Nanobody design against a helix-turn-helix domain-containing protein from Pseudomonadota

Target sequence: MKIRLHRPEDLGPLVRATRKQQGMRQDYAAEGIGVSENFLAKVERGGGTVQWEKLFTVLTELGLHVVIDVPDAVMASVESKTGTKLRRRQPYKSRTHGIDT

Starting nanobody, numbered sequentially along the chain: QVQLQESGGGLVQAGGSLRLSCAASGTIDSIKNSGWYRQAPGKEREFVATIFRNGRTAYADSVKGRFTISRDNAKNTVYLQMNSLKPEDTAVYYCAVLLIDLGEYGYSKYYWGQGTQVTVSS

Predicted structure:
């Protein structure tokens, strides 16, 4: 299921619920993810000033995906300038609905 | 479709050992996060152990030092080595795995096994 995010506070409860659905105490999850318990607690409270790298580590290790709906012209420009193909699939009839619901 | 097959449960005396296996089959890329959970009669399912995508592990306090979780990515199999078993470890053990779907944007999906009974006597 996809959820529209507008603020950090929208993400925090999703992280906590995902951890709890997996049956882990906050300290177990932090240890296994490789972040401090205080950092994980801050993310779960919707703290607005967190390190992006650690945040994405938490999301990835819990199995949460972030998708950004990017205009086609922007994607073409990025691929042309960097020479790097992002996780862009072959032409298709539907795409994942970015950050929505 | 992904299927999980747990094995290795059974009856064992206190102080004994068992090794649980959870093999994933079907259209899968790879196992990422995997875990073992257990449920005794009349109780809620509880966390036992997890091995994360990055290879780190976490254990419930009640099993730390006695149980070891591991995985074999080539066989898409997760193991739980249970040593020094106690009657309190008696439960149905479930494996759960987090798989990444190789679809258009990649989705994570959580799969649960059917459970295997572990009974520790005396």
């Amino acid at each position: 299921m996809k959820i529209r995010l507008h603020r950090p506070e929208d993400l925090g409860p999703l992280v906590r619920a995902t951890r709890k659905q997996q049956g882990m105490r906050q300290d177990y999850a932090a240890e296994g993810i490789g972040v401090s318990e205080n950092f994980l607690a801050k993310v779960e409270r919707g703290g607005g000033t967190v390190q992006w790298e650690k945040l994405f580590t938490v999301l990835t290790e819990l199995g949460l995906h972030v998708v950004i709906d990017v205009p086609d012209a922007v994607m073409a420009s990025v691929e042309s300038k960097t020479g790097t193909k992002l996780r862009r699939r072959q032409p298709y009839k539907s795409r994942t609905h970015g950050i929505d619901t | 479709q992904v299927q999980l097959q747990e094995s290795g449960g059974g009856l064992v005396q206190a102080g004994g050992s068992l090794r649980l296996s959870c093999a994933a089959s079907g259209t899968i890329d790879s196992i990422k996060n995997s875990g073992w959970y257990r449920q005794a009669p009349g109780k809620e399912r509880e966390f036992v152990a997890t091995i994360f995508r990055n290879g780190r592990t976490a254990y419930a306090d009640s099993v730390k030092g006695r149980f070891t979780i591991s995985r074999d990515n080539a066989k898409n199999t997760v193991y739980l080595q249970m040593n020094s078993l106690k009657p309190e470890d008696t439960a149905v053990y479930y494996c759960a795995v987090l798989l990444i779907d190789l679809g258009e944007y990649g989705y994570s999906k959580y799969y649960w096994g059917q459970g295997t009974q572990v009974t520790v006597s005396s």

All structures and binding changes here are computational predictions, not observations.

Step 1. R56L+Y105F+S108G. The binder's Arg56 (CDR2) rests on target Gly32 and Gly34. In CDR3, Tyr105 grazes target Arg95, and Ser108 hydrogen-bonds to target Gly63 and His65. The prediction places this variant below the starting design, which remains the baseline. No reliable pose emerges. Losing the serine hydroxyl is one plausible cause.

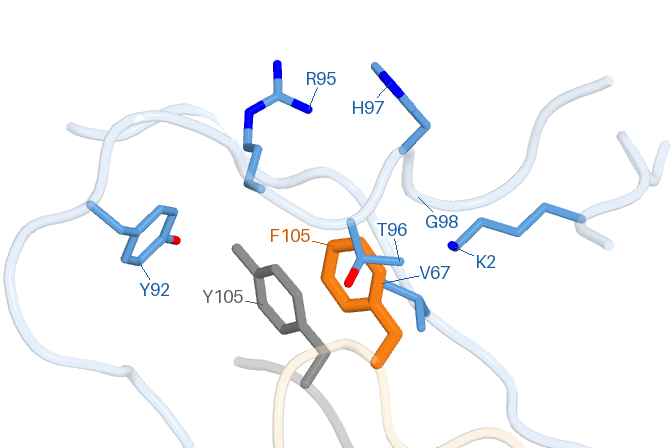
Y105F overlaid on the earlier pose near target Tyr92 and Arg95, with the old side chain gray, the new one orange and target residues blue. Dashes in these pictures mark polar contacts in a single prediction; a bond that most other predictions lack is treated as absent in the text.

Step 2. Y105P+Y110M. Binder Tyr105 has only its faint contact, while Tyr110 (CDR3) lies against target Gln22. Predicted affinity holds about steady, and the baseline stays. Met110 keeps the Gln22 contact, suggesting that a ring is unnecessary there, and Pro105 makes no lasting contact. The pose shifts, trading contacts with target Lys2 for packing on target Tyr28 and Gly63.

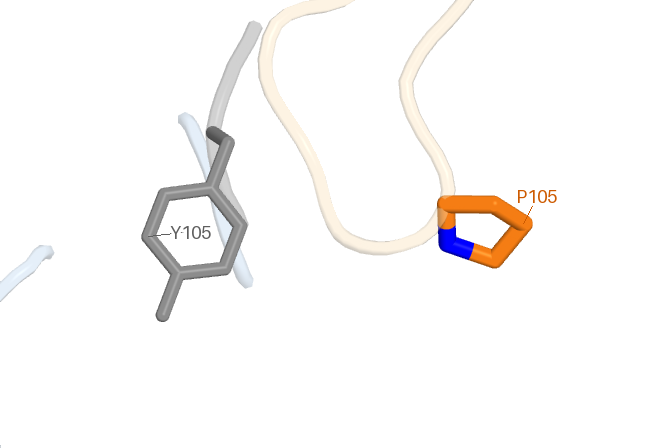
Y105P, with the old binder overlaid on the new pose and no target residue close enough to draw.

Step 3. T57V+Y105F+S108T. Binder Thr57 (CDR2) brushes target Gly32, Tyr105 is peripheral, and Ser108 bonds to target Gly63 and His65. Adding these swaps should leave binding much the same, so none is kept. Val57 and Phe105 only skim the target. Thr108 retains one hydrogen bond to His65 and packs on Gly63, so another small hydroxyl side chain seems acceptable.

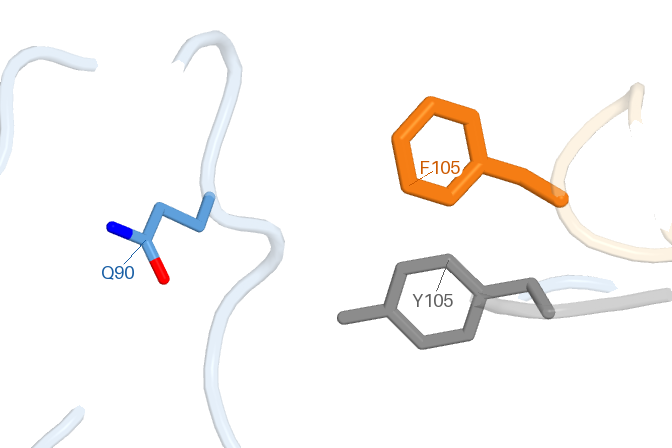
Y105F beside target Gln90, with the old binder overlaid on the new pose.

Step 4. N33H+F52W. Binder Asn33 (CDR1) hydrogen-bonds to the backbone of target Glu61, and Phe52 (CDR2) sits on target Met24, Gly32, Ile33 and Glu61. The predicted outcome is an improvement, and this becomes the baseline. His33 bonds to target Gln22 instead. Trp52 covers the same largely nonpolar patch, which its larger ring may fill better, though either swap could be responsible. The pose shifts, and binder Asp61 loses its salt bridge to target Arg25.

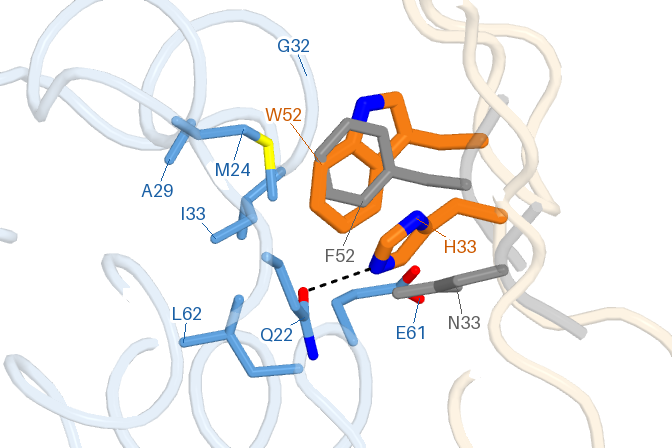
N33H+F52W among target Gln22, Met24, Ile33 and Glu61.

Step 5. A58R+Y107L. Binder Ala58 (CDR2) nestles against target Tyr28 and Glu31, and Tyr107 (CDR3) against target His65. Under this variant, interaction is predicted to be strongly disfavoured, and the swaps are dropped. The complex cannot be placed with confidence. Arginine may be too long for the alanine's space, despite the nearby acid.

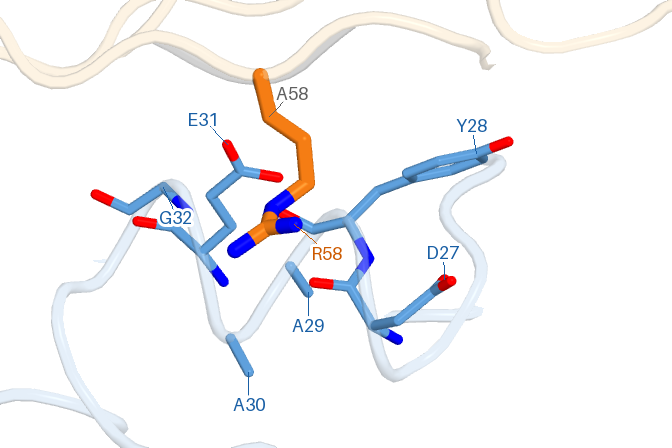
A58R overlaid on the earlier pose near target Tyr28 and Glu31.

Step 6. Y105V+Y107E. Binder Tyr105 now leans on target Pro91, and Tyr107 on target His65. The pair is predicted to be about level with the baseline, which stands. Val105 meets target Gln90, Glu107 only grazes His65, and binder Ser108 regains its bond to the target Gly63 backbone. Neither ring appears essential, which points more toward Arg58 in step 5.

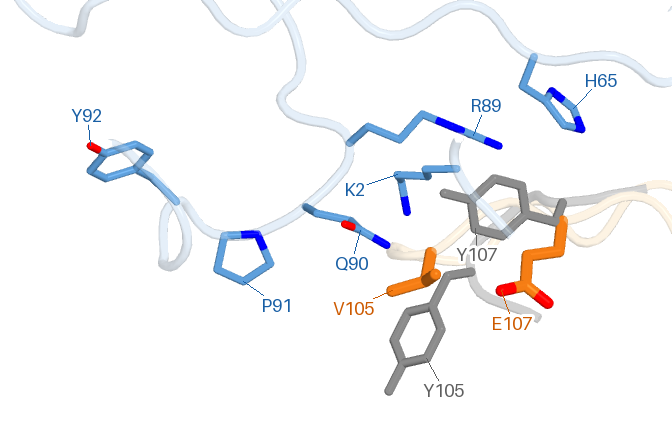
Y105V+Y107E near target His65, Gln90 and Pro91.

Step 7. Y105H+S108L. Binder Tyr105 contacts target Pro91, while Ser108 fits against target Gly63 and hydrogen-bonds to His65. Predicted affinity goes down sharply, leaving the baseline in place. There is no trustworthy pose. Since position 105 has tolerated several residues, Leu108 is the likelier cause, adding bulk and removing a hydroxyl.

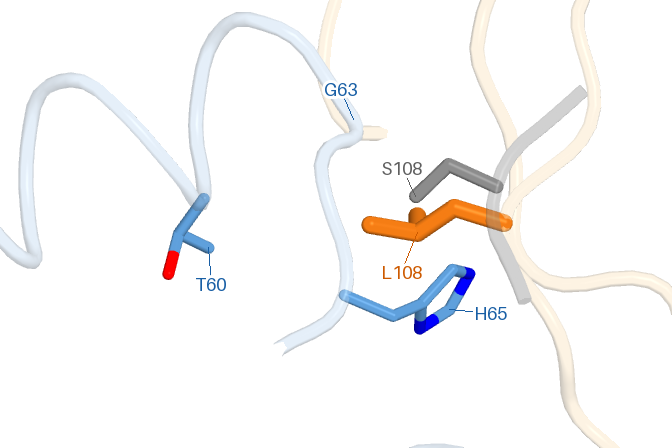
S108L near target Thr60, Gly63 and His65.

Step 8. R53K+R56Y+S108R. Binder Arg53 (CDR2) skims target Glu61, Arg56 covers target Gly32 and Gly34, and Ser108 bonds to target His65. These swaps should make binding weaker, and they are discarded. In a shifted pose, Lys53 has no steady partner and Tyr56 lies on target Tyr28, Glu31 and Gly32. Arg108 reaches target Thr60, keeping only a backbone bond to His65, and binder His33 loses target Gln22. The long side chain at 108 may displace the binder.

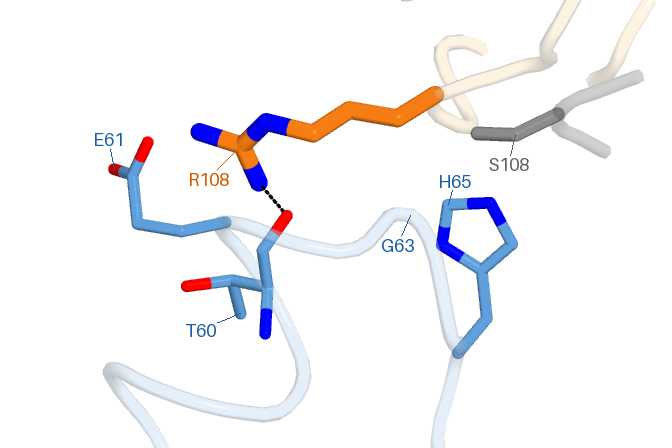
S108R near target Thr60, Gly63 and His65.

Step 9. W52D+L98R. Binder Trp52 covers the patch around target Met24 and Ile33, and Leu98 (CDR3) touches target Leu62. The computed outcome is a steep decline, and the baseline is unchanged. No dependable pose is found. Both swaps put charge against nonpolar surface, where shedding water is probably costly.

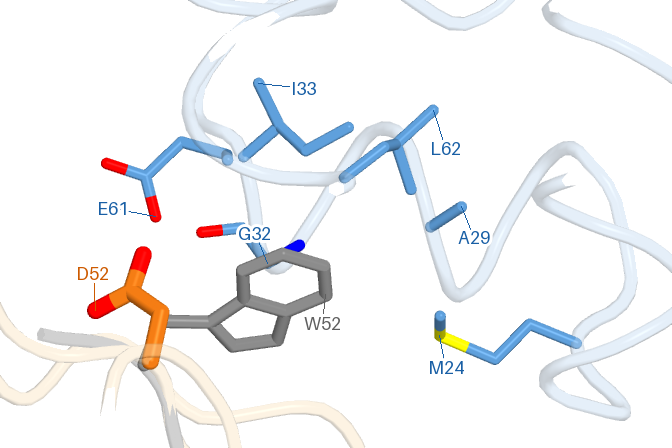
W52D overlaid on the earlier pose near target Met24, Ile33 and Glu61.

Step 10. H33Y+A58V+L98P. Binder His33 bonds to target Gln22, Ala58 meets target Tyr28 and Glu31, and Leu98 meets target Leu62. Interaction is expected to be disfavoured, so the baseline holds. The pose moves, but Tyr33 keeps the bond and adds packing on target Gln22 and Met24, and Val58 keeps alanine's partners. Pro98 gives up Leu62, and binder Lys32 loses target Thr60 and Gly63. These losses may outweigh the gains.

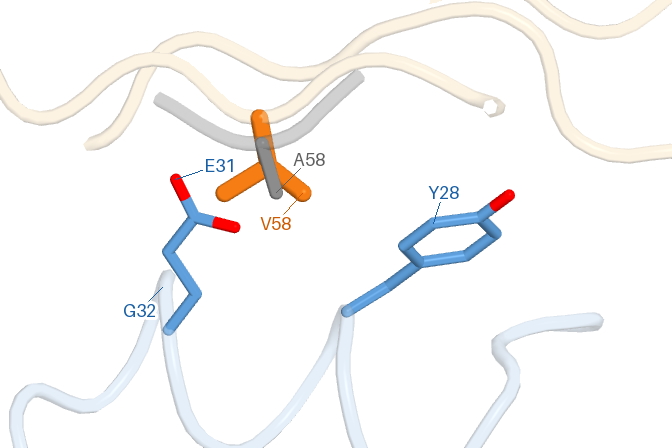
A58V against target Tyr28, Glu31 and Gly32.

Step 11. K32R+T57I+Y105P. Binder Lys32 (CDR1) bonds to the backbone of target Thr60 and touches Gly63. Thr57 grazes target Glu31, and Tyr105 rests on target Pro91. The prediction puts this set above the baseline, and it is carried forward. Arg32 keeps the bond and packs along target Thr60 and Glu61, whose charge complements its own. Ile57 remains marginal and Pro105 has no steady contact, making arginine the most visible, though unisolated, explanation.

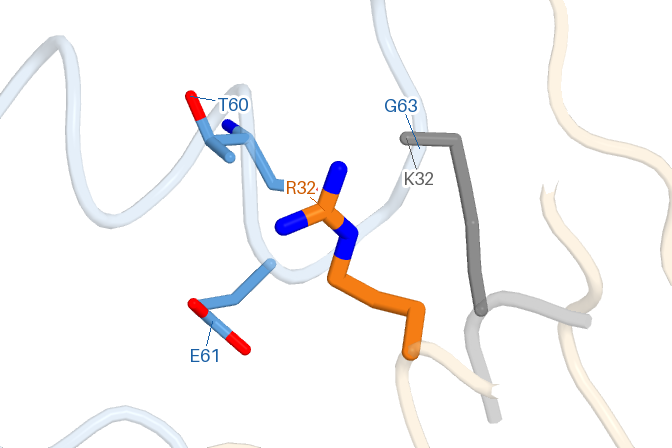
K32R beside target Thr60, Glu61 and Gly63.

Step 12. Y59F+Y107E. Binder Tyr59 (CDR2) and Tyr107 lightly brush target Tyr28 and His65, respectively. Predicted affinity is essentially unchanged, and neither swap is kept. The replacements make the same faint contacts, so these side chains probably contribute little.

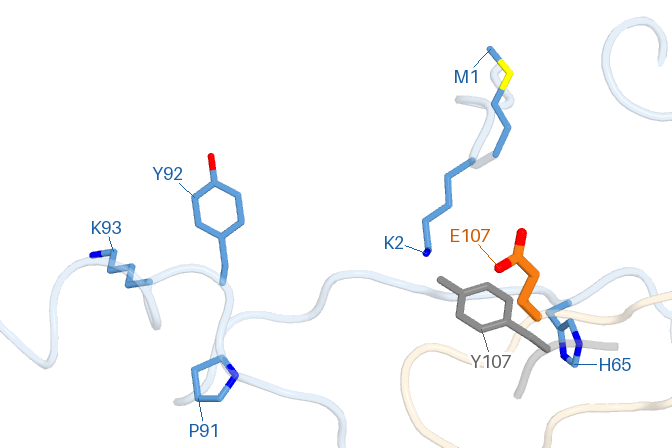
Y107E near target Lys2, His65 and Lys93.

Step 13. I57N+E104L. Binder Ile57 skims target Glu31, and Glu104 (CDR3) skims target Arg95. Adding the pair should weaken binding, so the baseline stays. Asn57 is still marginal, Leu104 has no lasting contact, and binder Arg32 stops packing on target Glu61. Removing an acid near a basic stretch of the target may matter, but the contacts explain little.

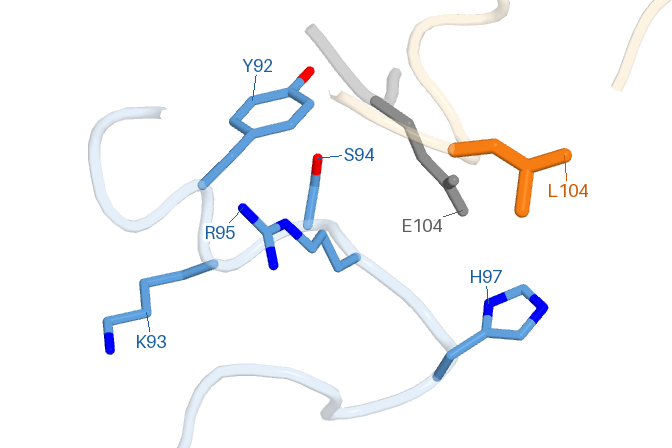
E104L near target Lys93, Arg95 and His97.

Step 14. R32V+A58I. Binder Arg32 engages target Thr60 and Glu61, and Ala58 sits on target Tyr28 and Glu31. The modelled outcome is no real change, and the pair is set aside. Val32 touches only Glu61, while Ile58 adds target Gly32. Binder Arg53 forms a salt bridge with Glu61, perhaps compensating for the lost arginine.

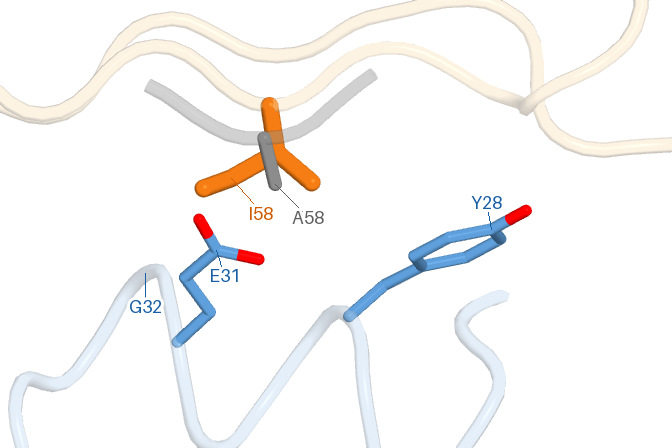
A58I against target Tyr28, Glu31 and Gly32.

Step 15. R56G+Y107I. Binder Arg56 lies over target Gly32 and Gly34, and Tyr107 grazes target His65. Interaction is predicted to be largely unaffected, and the baseline stands. Both new residues make only faint contact, while a shift in pose brings binder Trp52 onto target Leu62. Arg56's packing appears dispensable here.

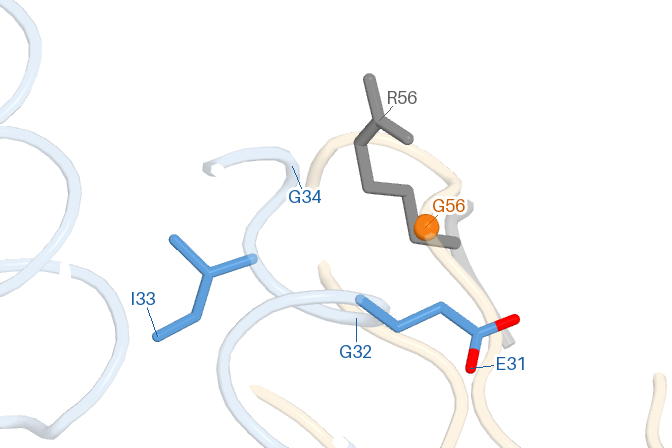
R56G near target Gly32 and Gly34.

Step 16. G106P+Y110Q. Binder Gly106 (CDR3) bonds through its backbone to target His65, and Tyr110 packs on target Gln22 and bonds to its backbone. The prediction places this pair above the baseline, and both swaps are adopted. Gln110 preserves both interactions. As the pose shifts, Pro106 packs on His65, binder Tyr107 supplies the backbone bond, and Leu98 gains target Gln22. Proline may help by stiffening the loop.

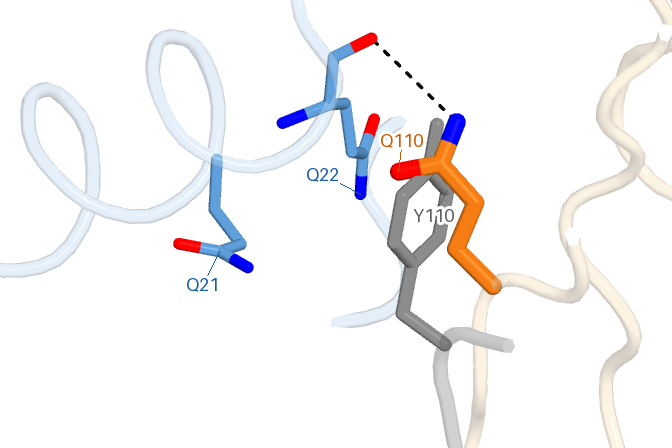
Y110Q beside target Gln21 and Gln22.

Step 17. N54S+I100T. Binder Asn54 (CDR2) has no steady contact by now, and Ile100 (CDR3) rests on target Gly63. Predicted affinity goes up, giving a new baseline. Ser54 brushes target Gly32, and Thr100 brushes target Gly63 and His65. Binder Pro106 gains target Val67, while Gln110 loses its hydrogen bond. Smaller side chains may let the loops settle, but the contacts do not clearly explain the gain.

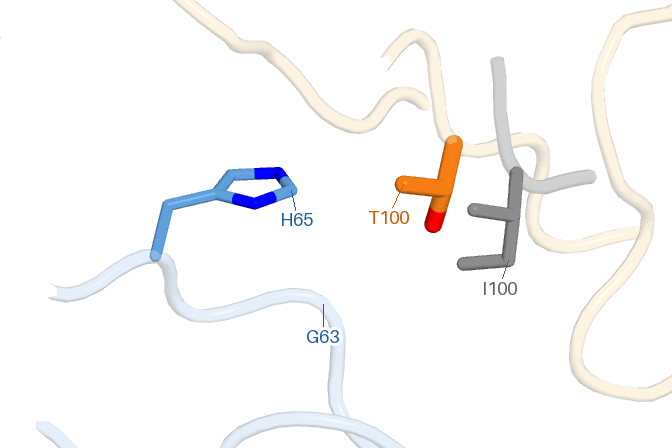
I100T near target Gly63 and His65.

The best design carries K32R+N33H+F52W+N54S+T57I+I100T+Y105P+G106P+Y110Q. It is predicted to bind far better than the start, with a confidently modelled interface.

Final sequence: QVQLQESGGGLVQAGGSLRLSCAASGTIDSIRHSGWYRQAPGKEREFVATIWRSGRIAYADSVKGRFTISRDNAKNTVYLQMNSLKPEDTAVYYCAVLLTDLGEPPYSKQYWGQGTQVTVSS

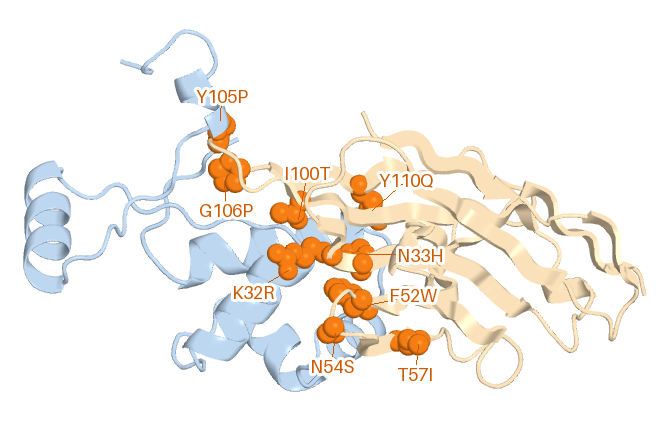
The final complex, with the target pale blue, the binder pale orange and side chains changed from the start as orange spheres.

The predictions favour a large aromatic at binder position 52, over target Met24, Gly32, Ile33 and Glu61, and leucine at 98 against target Leu62. Target Gln22 takes hydrogen bonds from binder His33 and framework Tyr37, with Gln110 packed alongside. Binder Phe47, Ala58 and Ala60 cover target Tyr28, and position 58 also accepts a larger nonpolar residue. In the final model, binder Arg32 pairs with target Glu61, although valine is tolerated there, and binder Asp61 pairs with target Arg25.

In CDR3, the predictions favour a small hydroxyl side chain at 108 for target Gly63 and His65, and proline at 106 against target His65 and Val67. Positions 105 and 107 are permissive. They argue against charge at 52 or 98, proline at 98, arginine at 58, and glycine or bulky residues at 108. Because every step combines swaps, these single-position preferences remain inferences.